# Designing a minibinder against a bacterial SCP orthologue domain

A surface that mixes charged side chains, nonpolar groups and exposed backbone poses a problem of balance. Covering the nonpolar parts displaces water favorably, but any polar group buried with them needs a new partner. The target here, a bacterial SCP orthologue domain-containing protein from Actinomycetota, offers such a surface to a 72-residue minibinder. All structures and outcomes below are computed predictions, untested by experiment.

Target sequence: MARRRIKQPDGAAAIAAVRASGLDSADEETLATASRYLLEELAERAPGNSVEVRVPPYGATQCIEGPRHTRGTPPNTVEMNPDTWFALATGELSWSQALAEAKVLASGTRADLSEVLPLF

Starting binder: QVEYYEFDPRTFGRHIPALFKDPEALAMSERLFDQWKAAGAREDLAEILRRHGLSPRKARLMARYLIARAAQ

Predicted complex (target, then binder):
């Protein structure tokens, strides 16, 4: 079940600050807040436990409804750095482009975010 | 639910693969960290790392990692 710890005004402000400064210039706390807020948005829009999305060093979430992961089988995972996460969430980068450019590490047959992106 | 990654120096490198997939950058950063400590830890370590080739974000994360690792 998705839980919101970052209030919408705080998340929106962090996203706006990252967009204005660029990811390389954003302070660490602002970038952490923006990255985590977007993960909370993903979990709320696509609740489920079939895919784990990891955005180190800030956080991870499970998302997308589907067959329950059973112990002893490989999980469906998607891992990316915050640059890629921000670009996917905003629609500046499509899921297919991220795969083609090796910007995401997708493991598992259902590790596909194409139907849940972009987030805004 | 969203997991916020806690900063833990023992596992932090697994969450930033670029820091540990580039052994030359890691070794350089560790040498610069040792020199920085010996000089009294007065300068901004992240800026030192950036000047030696890490991107600004990698430099900040590497500095945070090295300082936290040394404190445990």
């Amino acid at each position: 079940m998705a839980r919101r710890r970052i209030k919408q005004p705080d998340g929106a402000a962090a996203i706006a600050a990252v967009r204005a400064s660029g990811l390389d210039s954003a302070d660490e706390e602002t970038l952490a807040t923006a990255s985590r807020y977007l993960l909370e948005e993903l979990a709320e829009r696509a609740p489920g436990n079939s895919v784990e999305v990891r955005v180190p060093p800030y956080g991870a979430t499970q998302c997308i409804e589907g067959p329950r992961h059973t112990r002893g089988t490989p999980p469906n995972t998607v891992e990316m750095n915050p640059d890629t996460w921000f670009a996917l969430a905003t629609g500046e980068l499509s899921w297919s482009q991220a795969l083609a450019e090796a910007k995401v590490l997708a493991s598992g047959t259902r590790a596909d975010l194409s139907e849940v992106l972009p987030l805004f | 639910q969203v997991e916020y990654y806690e900063f833990d120096p023992r596992t932090f490198g697994r969450h930033i693969p670029a820091l540990f997939k580039d052994p030359e950058a890691l070794a350089m950063s560790e040498r610069l960290f040792d020199q920085w400590k010996a000089a009294g830890a007065r300068e901004d370590l992240a800026e030192i790392l950036r000047r030696h080739g890490l991107s600004p974000r990698k430099a900040r994360l590497m500095a945070r990692y090295l300082i936290a690792r040394a404190a445990q």

The starting binder has no reliable modelled position on the target. Each mutant is compared with the parent, meaning the best design up to that point.

## V2E

Predicted binding is reduced by V2E, which puts a carboxylate in the binder's N-terminal loop. Neither mutant nor parent docks convincingly, so contacts cannot explain the difference. Val2 stays.

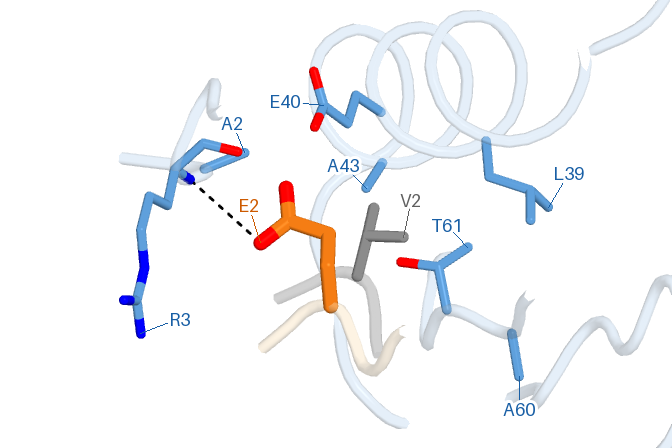
V2E near target Leu39, Glu40 and Thr61, with the old side chain in gray, the new one in orange and target residues in blue. These views use one predicted model apiece and draw its polar contacts as dashes; only those that persist from model to model count as bonds in the text.

## A18Y

With A18Y, in the binder's first helix, predicted affinity rises. A defined complex appears, in which Tyr18 packs against target Glu79 and Met80 and hydrogen-bonds to the backbone of target Glu79 and Lys103. The larger side chain probably supplies an anchor that alanine is too short to provide. This mutant becomes the parent.

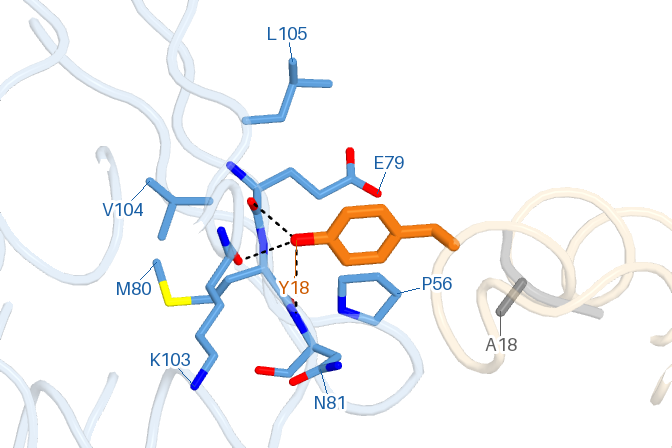
A18Y with target Glu79, Met80 and Lys103.

## V2S, K21A and R64K

Together, V2S, K21A and R64K give a predicted loss. In the parent, Val2 packs against target Leu39, Glu40 and Thr61, loop residue Lys21 hydrogen-bonds to the backbone of target Ala102, and Arg64 in helix 4 grazes target Glu28. The mutant has no dependable placement. Serine offers less nonpolar surface and alanine has no side-chain donor, so either could contribute.

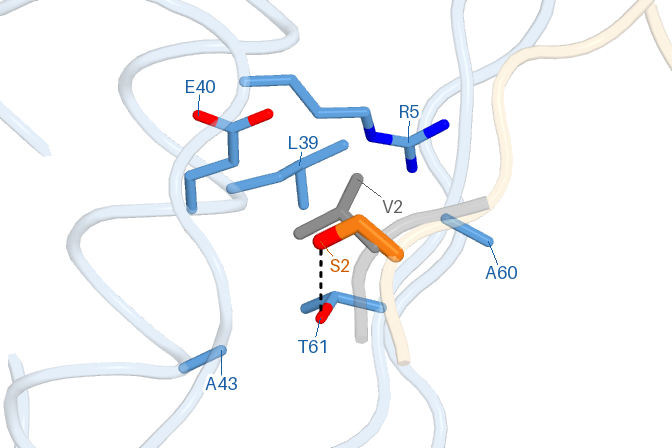
V2S with target Leu39, Glu40 and Thr61.

## Q1R, V2I and Y18L

The mutant carrying Q1R, V2I and Y18L is predicted to bind more weakly, and its position becomes uncertain. Binder Gln1 only brushes the target, whereas Val2 and Tyr18 both pack against it. Leucine cannot make the tyrosine's side-chain hydrogen bonds, and isoleucine adds bulk at position 2, but their effects cannot be separated.

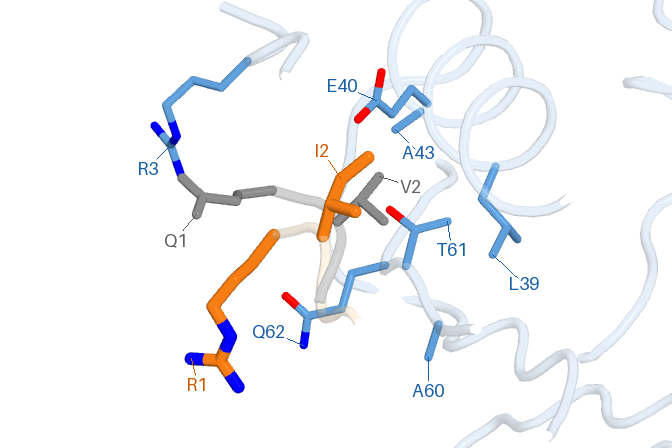
V2I and Q1R near target Arg3, Leu39, Glu40 and Thr61.

## V2L

On its own, V2L reduces predicted binding. Valine's fit against target Leu39, Glu40 and Thr61 gives way to an unresolved complex. Both side chains are nonpolar, which suggests that size or branching matters here.

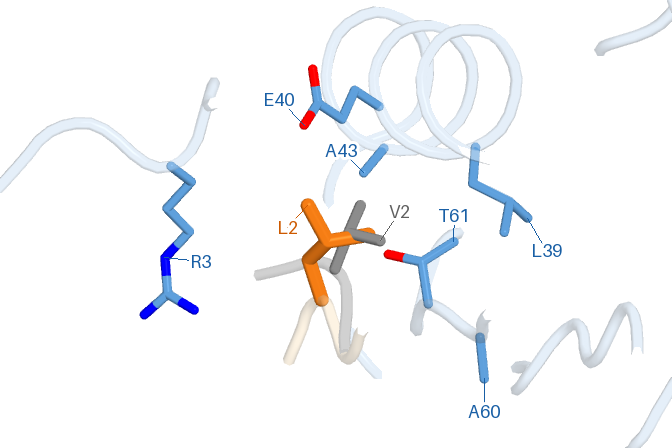
V2L beside target Leu39, Glu40 and Thr61.

## K21L

Predicted affinity falls with K21L, and the binder no longer settles in a clear orientation. Leucine cannot replace lysine's hydrogen bond to the backbone of target Ala102. This loop position may suit a long, polar side chain.

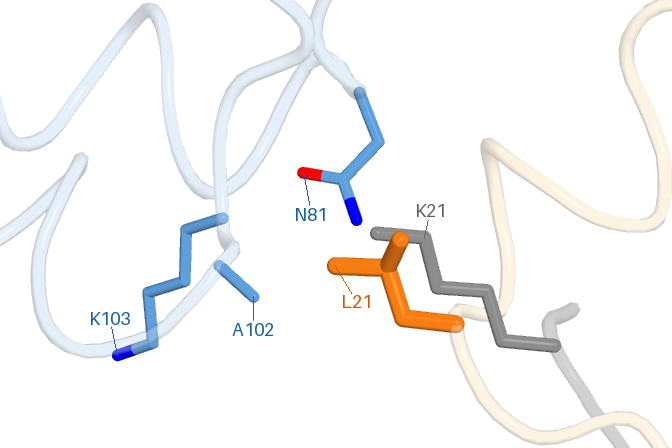
K21L with target Asn81, Ala102 and Lys103.

## P56L

P56L, in the binder's fourth helix, brings a predicted loss. The parent's proline rests against target Asp24, while the mutant cannot be placed reliably. Proline restricts the backbone, so leucine may disturb the local shape as well as that contact.

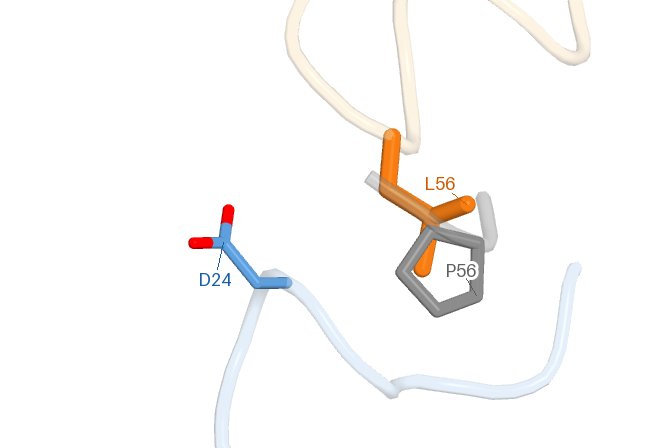
The binder's P56L substitution beside target Asp24.

## Q1W, V2M and Y4E

Combining Q1W, V2M and Y4E greatly reduces predicted binding and leaves no credible docking. In the parent's N-terminal loop, Tyr4 packs against target Arg5, Ile6 and Arg36 and hydrogen-bonds to target Glu40. Glutamate removes the ring and could repel Glu40, although the larger residues at binder positions 1 and 2 may also interfere.

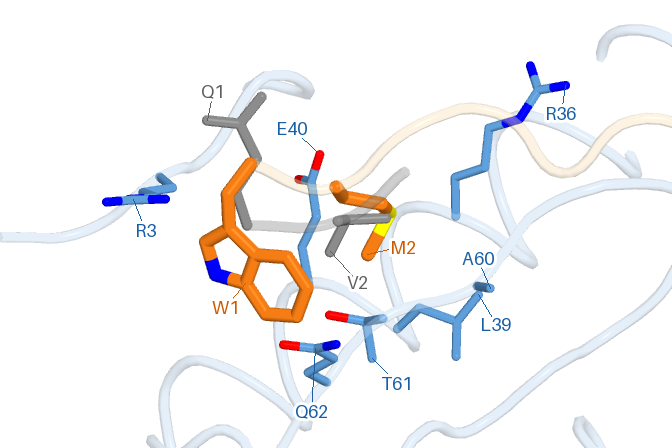
Q1W and V2M near target Arg3, Leu39, Glu40 and Thr61.

## E3L

The E3L mutant is predicted to bind more weakly, with no well-defined complex. Binder Glu3 forms a backbone-to-backbone hydrogen bond with target Ala60. Leucine could in principle do the same, so this contact does not explain the result.

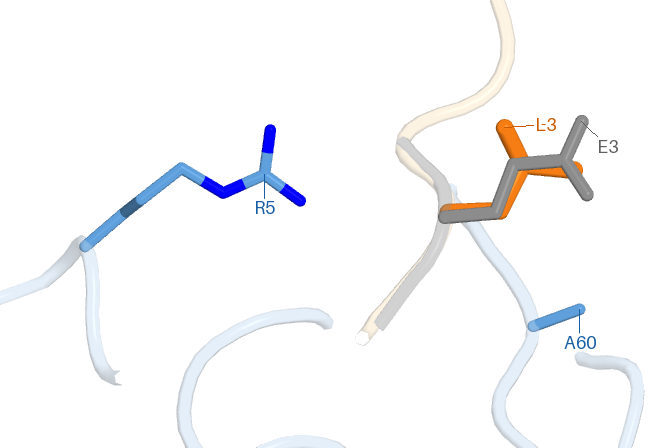
E3L with target Arg5 and Ala60.

## F12E, R60H and R64Y

Predicted affinity drops with F12E, R60H and R64Y, and the binding mode becomes unclear. In the parent, Phe12 of helix 1 packs against target Pro57, Arg60 of helix 4 hydrogen-bonds to the backbone of target Ala26, and Arg64 lightly touches target Glu28. Glutamate is a poor partner for a proline ring, and histidine lacks arginine's reach, but neither is tested alone.

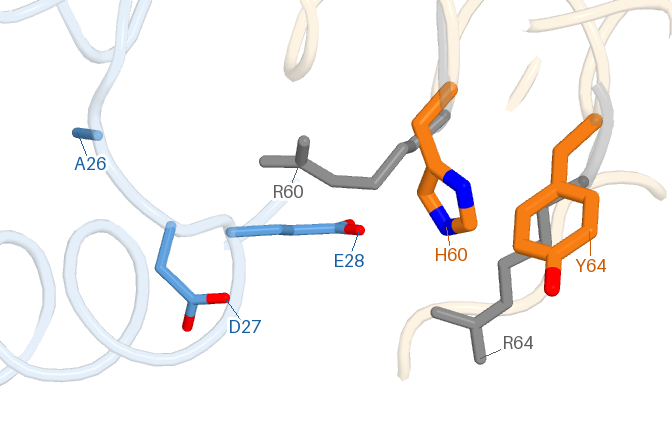
R60H and R64Y near target Ala26, Asp27 and Glu28.

## Y18I, K21R and R50Q

Y18I, K21R and R50Q together produce a large predicted gain. Ile18 gives up tyrosine's side-chain hydrogen bonds but still packs against target Glu79 and Met80. It also reaches target Leu105, and its backbone hydrogen-bonds to target Asn81. Arg21 loses lysine's bond to target Ala102 and only skims that region. Position 50, in helix 3, makes no lasting target contact before or after.

Elsewhere, binder His15 gains packing against target Pro57 and binder Arg57 against target Ala26, while binder Leu19 leaves target Asn81. The first helix may be seated better, though no single substitution can take the credit. All three carry forward into the new parent.

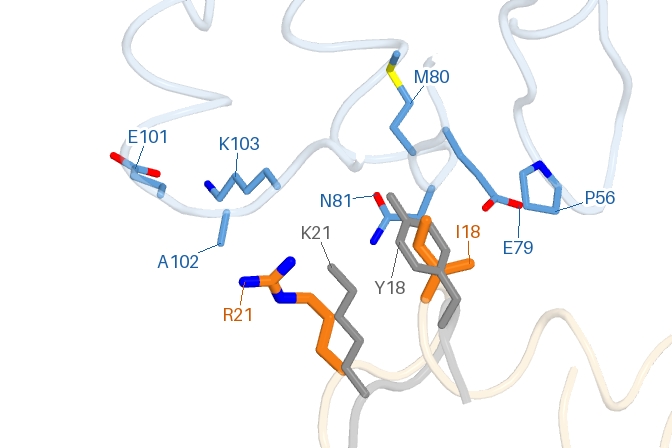
Y18I and K21R with target Glu79, Met80, Asn81 and Ala102.

## F12Y, I18V and R21K

Though chemically conservative, F12Y, I18V and R21K cause a steep fall in predicted affinity, and no trustworthy complex remains. Tyrosine adds a hydroxyl to the ring that lies against target Pro57, and valine shortens the side chain that meets target Met80 and Leu105. Lysine at position 21 was compatible with docking in the earlier parent, making it a less obvious cause.

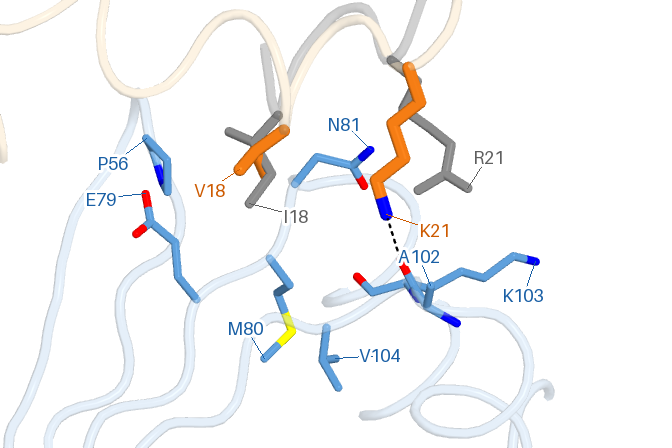
I18V and R21K near target Glu79, Met80, Asn81 and Lys103.

## Q1N, Y4L and L19F

Predicted binding is much reduced by Q1N, Y4L and L19F, and the binder's position is again uncertain. Gln1 has only glancing contacts to lose. Leucine at position 4 cannot keep tyrosine's hydrogen bond to target Glu40, and phenylalanine may crowd the spot where Leu19, in helix 1, meets target Pro57. The cause remains unresolved.

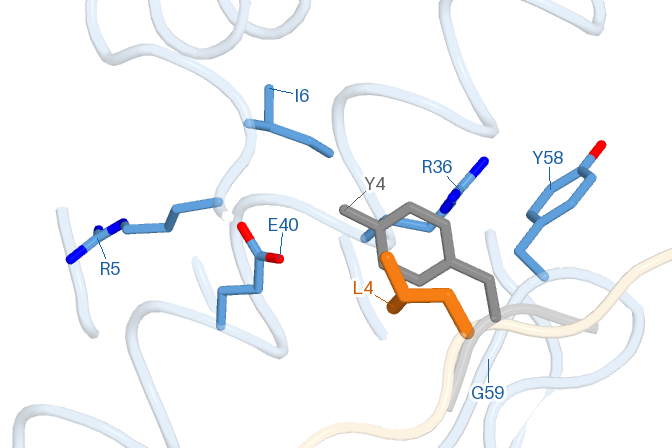
Y4L with target Arg5, Arg36 and Glu40.

## Y5T, L19H and S55K

A large predicted loss follows Y5T, L19H and S55K. In the N-terminal loop, Thr5 keeps the main-chain bonds to target Arg36 and Tyr58 and adds hydrogen bonds to the target backbone from Pro57 to Gly59. However, it loses tyrosine's broad packing across target Pro56 to Ala60.

Binder His19 trades packing on target Pro57 for contact with Asn81 and Pro82 and a hydrogen bond to the target's Pro56 backbone. Binder His15 also leaves Pro57, bonding to target Glu79. Loop residue Lys55 keeps serine's contact with target Asp24 and adds a salt bridge. The new polar interactions apparently fail to repay the lost packing, perhaps because they largely replace bonds to water.

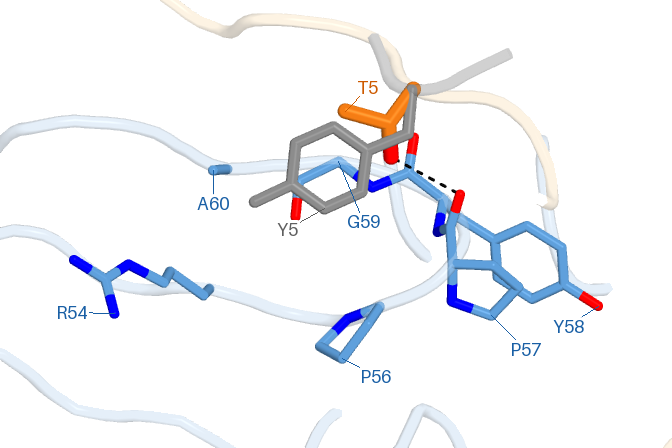
Y5T with target Pro56, Pro57, Tyr58, Gly59 and Ala60.

## E3R, H15F and R57L

With E3R, H15F and R57L, the binder is predicted to bind far more weakly. Arg3 keeps the backbone bond to target Ala60 and gains a salt bridge to target Glu52. Phe15 packs against target Pro56 and Pro57, as histidine does.

The greatest change is in helix 4, where the parent's Arg57 forms a salt bridge with target Asp83, hydrogen-bonds to the backbone of target Leu23 and Asp24, and packs against target Ala26 and Leu31. Leu57 retains only the Leu31 contact. Binder Ile18 also loses target Met80 and Leu105, while a few contacts shift elsewhere. Removing the arginine is a plausible cause, though it is not isolated.

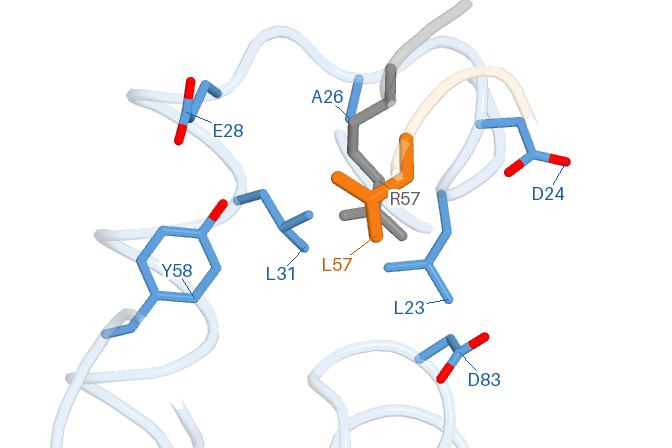
R57L with target Leu23, Asp24, Ala26, Leu31 and Asp83.

## E3D, I18E and L61I

Predicted affinity falls sharply with E3D, I18E and L61I, and the mutant has no convincing placement. The parent's Glu3 binds through its backbone, and Leu61 in helix 4 scarcely reaches target Glu28. Glu18 is the likeliest cause, since it would put a negative charge beside target Glu79 and against nonpolar Met80 and Leu105.

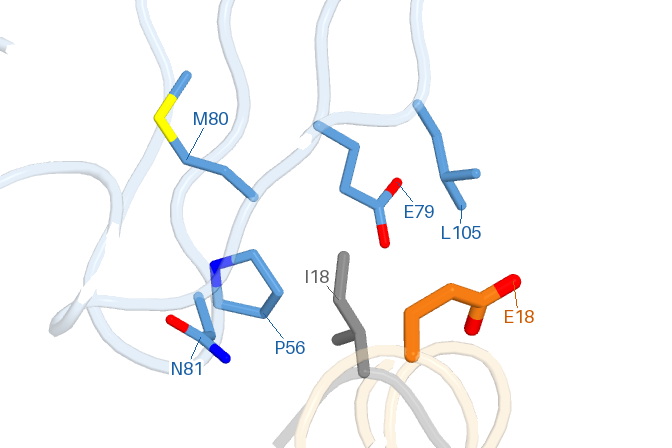
I18E with target Glu79, Met80 and Leu105.

## The resulting design

The best design is the Y18I, K21R and R50Q mutant, which differs from the start by A18I, K21R and R50Q. It has a confidently modelled interface and is predicted to bind far more tightly than the starting binder.

Final binder: QVEYYEFDPRTFGRHIPILFRDPEALAMSERLFDQWKAAGAREDLAEILQRHGLSPRKARLMARYLIARAAQ

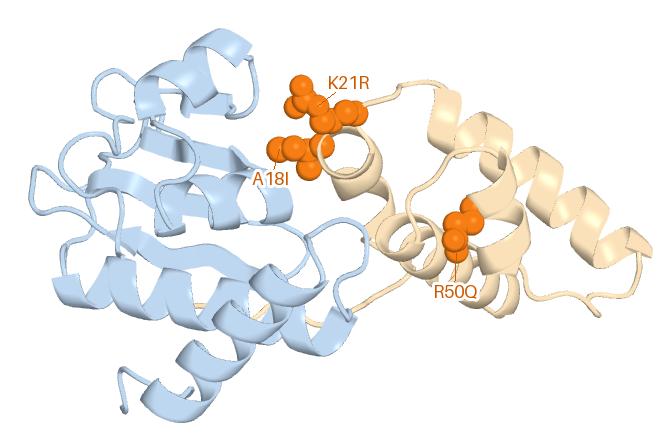
The final complex, with the target in pale blue, the binder in pale orange and side chains that differ from the start as orange spheres.

## What this target wants

The predictions favor a binder that contacts the target through its N-terminal loop, first helix and fourth helix. In the loop, they favor compact Val2 against target Leu39, Glu40 and Thr61, Glu3 pairing its backbone with target Ala60, Tyr4 bonding to target Glu40, and Tyr5 lying across target Pro56 to Ala60.

In helix 1, Phe12, His15 and Leu19 cover target Pro57. Position 18 appears to need a substantial uncharged side chain against target Glu79 and Met80. Isoleucine, accompanied by Arg21 and Gln50, fares best. Around helix 4, the models favor Ser55 and Pro56 near target Asp24, Arg57 bridging to target Asp83, and Arg60 reaching the backbone of target Ala26.

The predictions argue against leucine at binder positions 2, 3, 21 and 56, each tested alone on the Tyr18 parent. Less directly, since the evidence comes from combined substitutions, they discourage removing the rings at positions 4, 5 and 12, placing an acid at 18, replacing Arg57 with a nonpolar residue, or giving up broad packing for extra hydrogen bonds and salt bridges.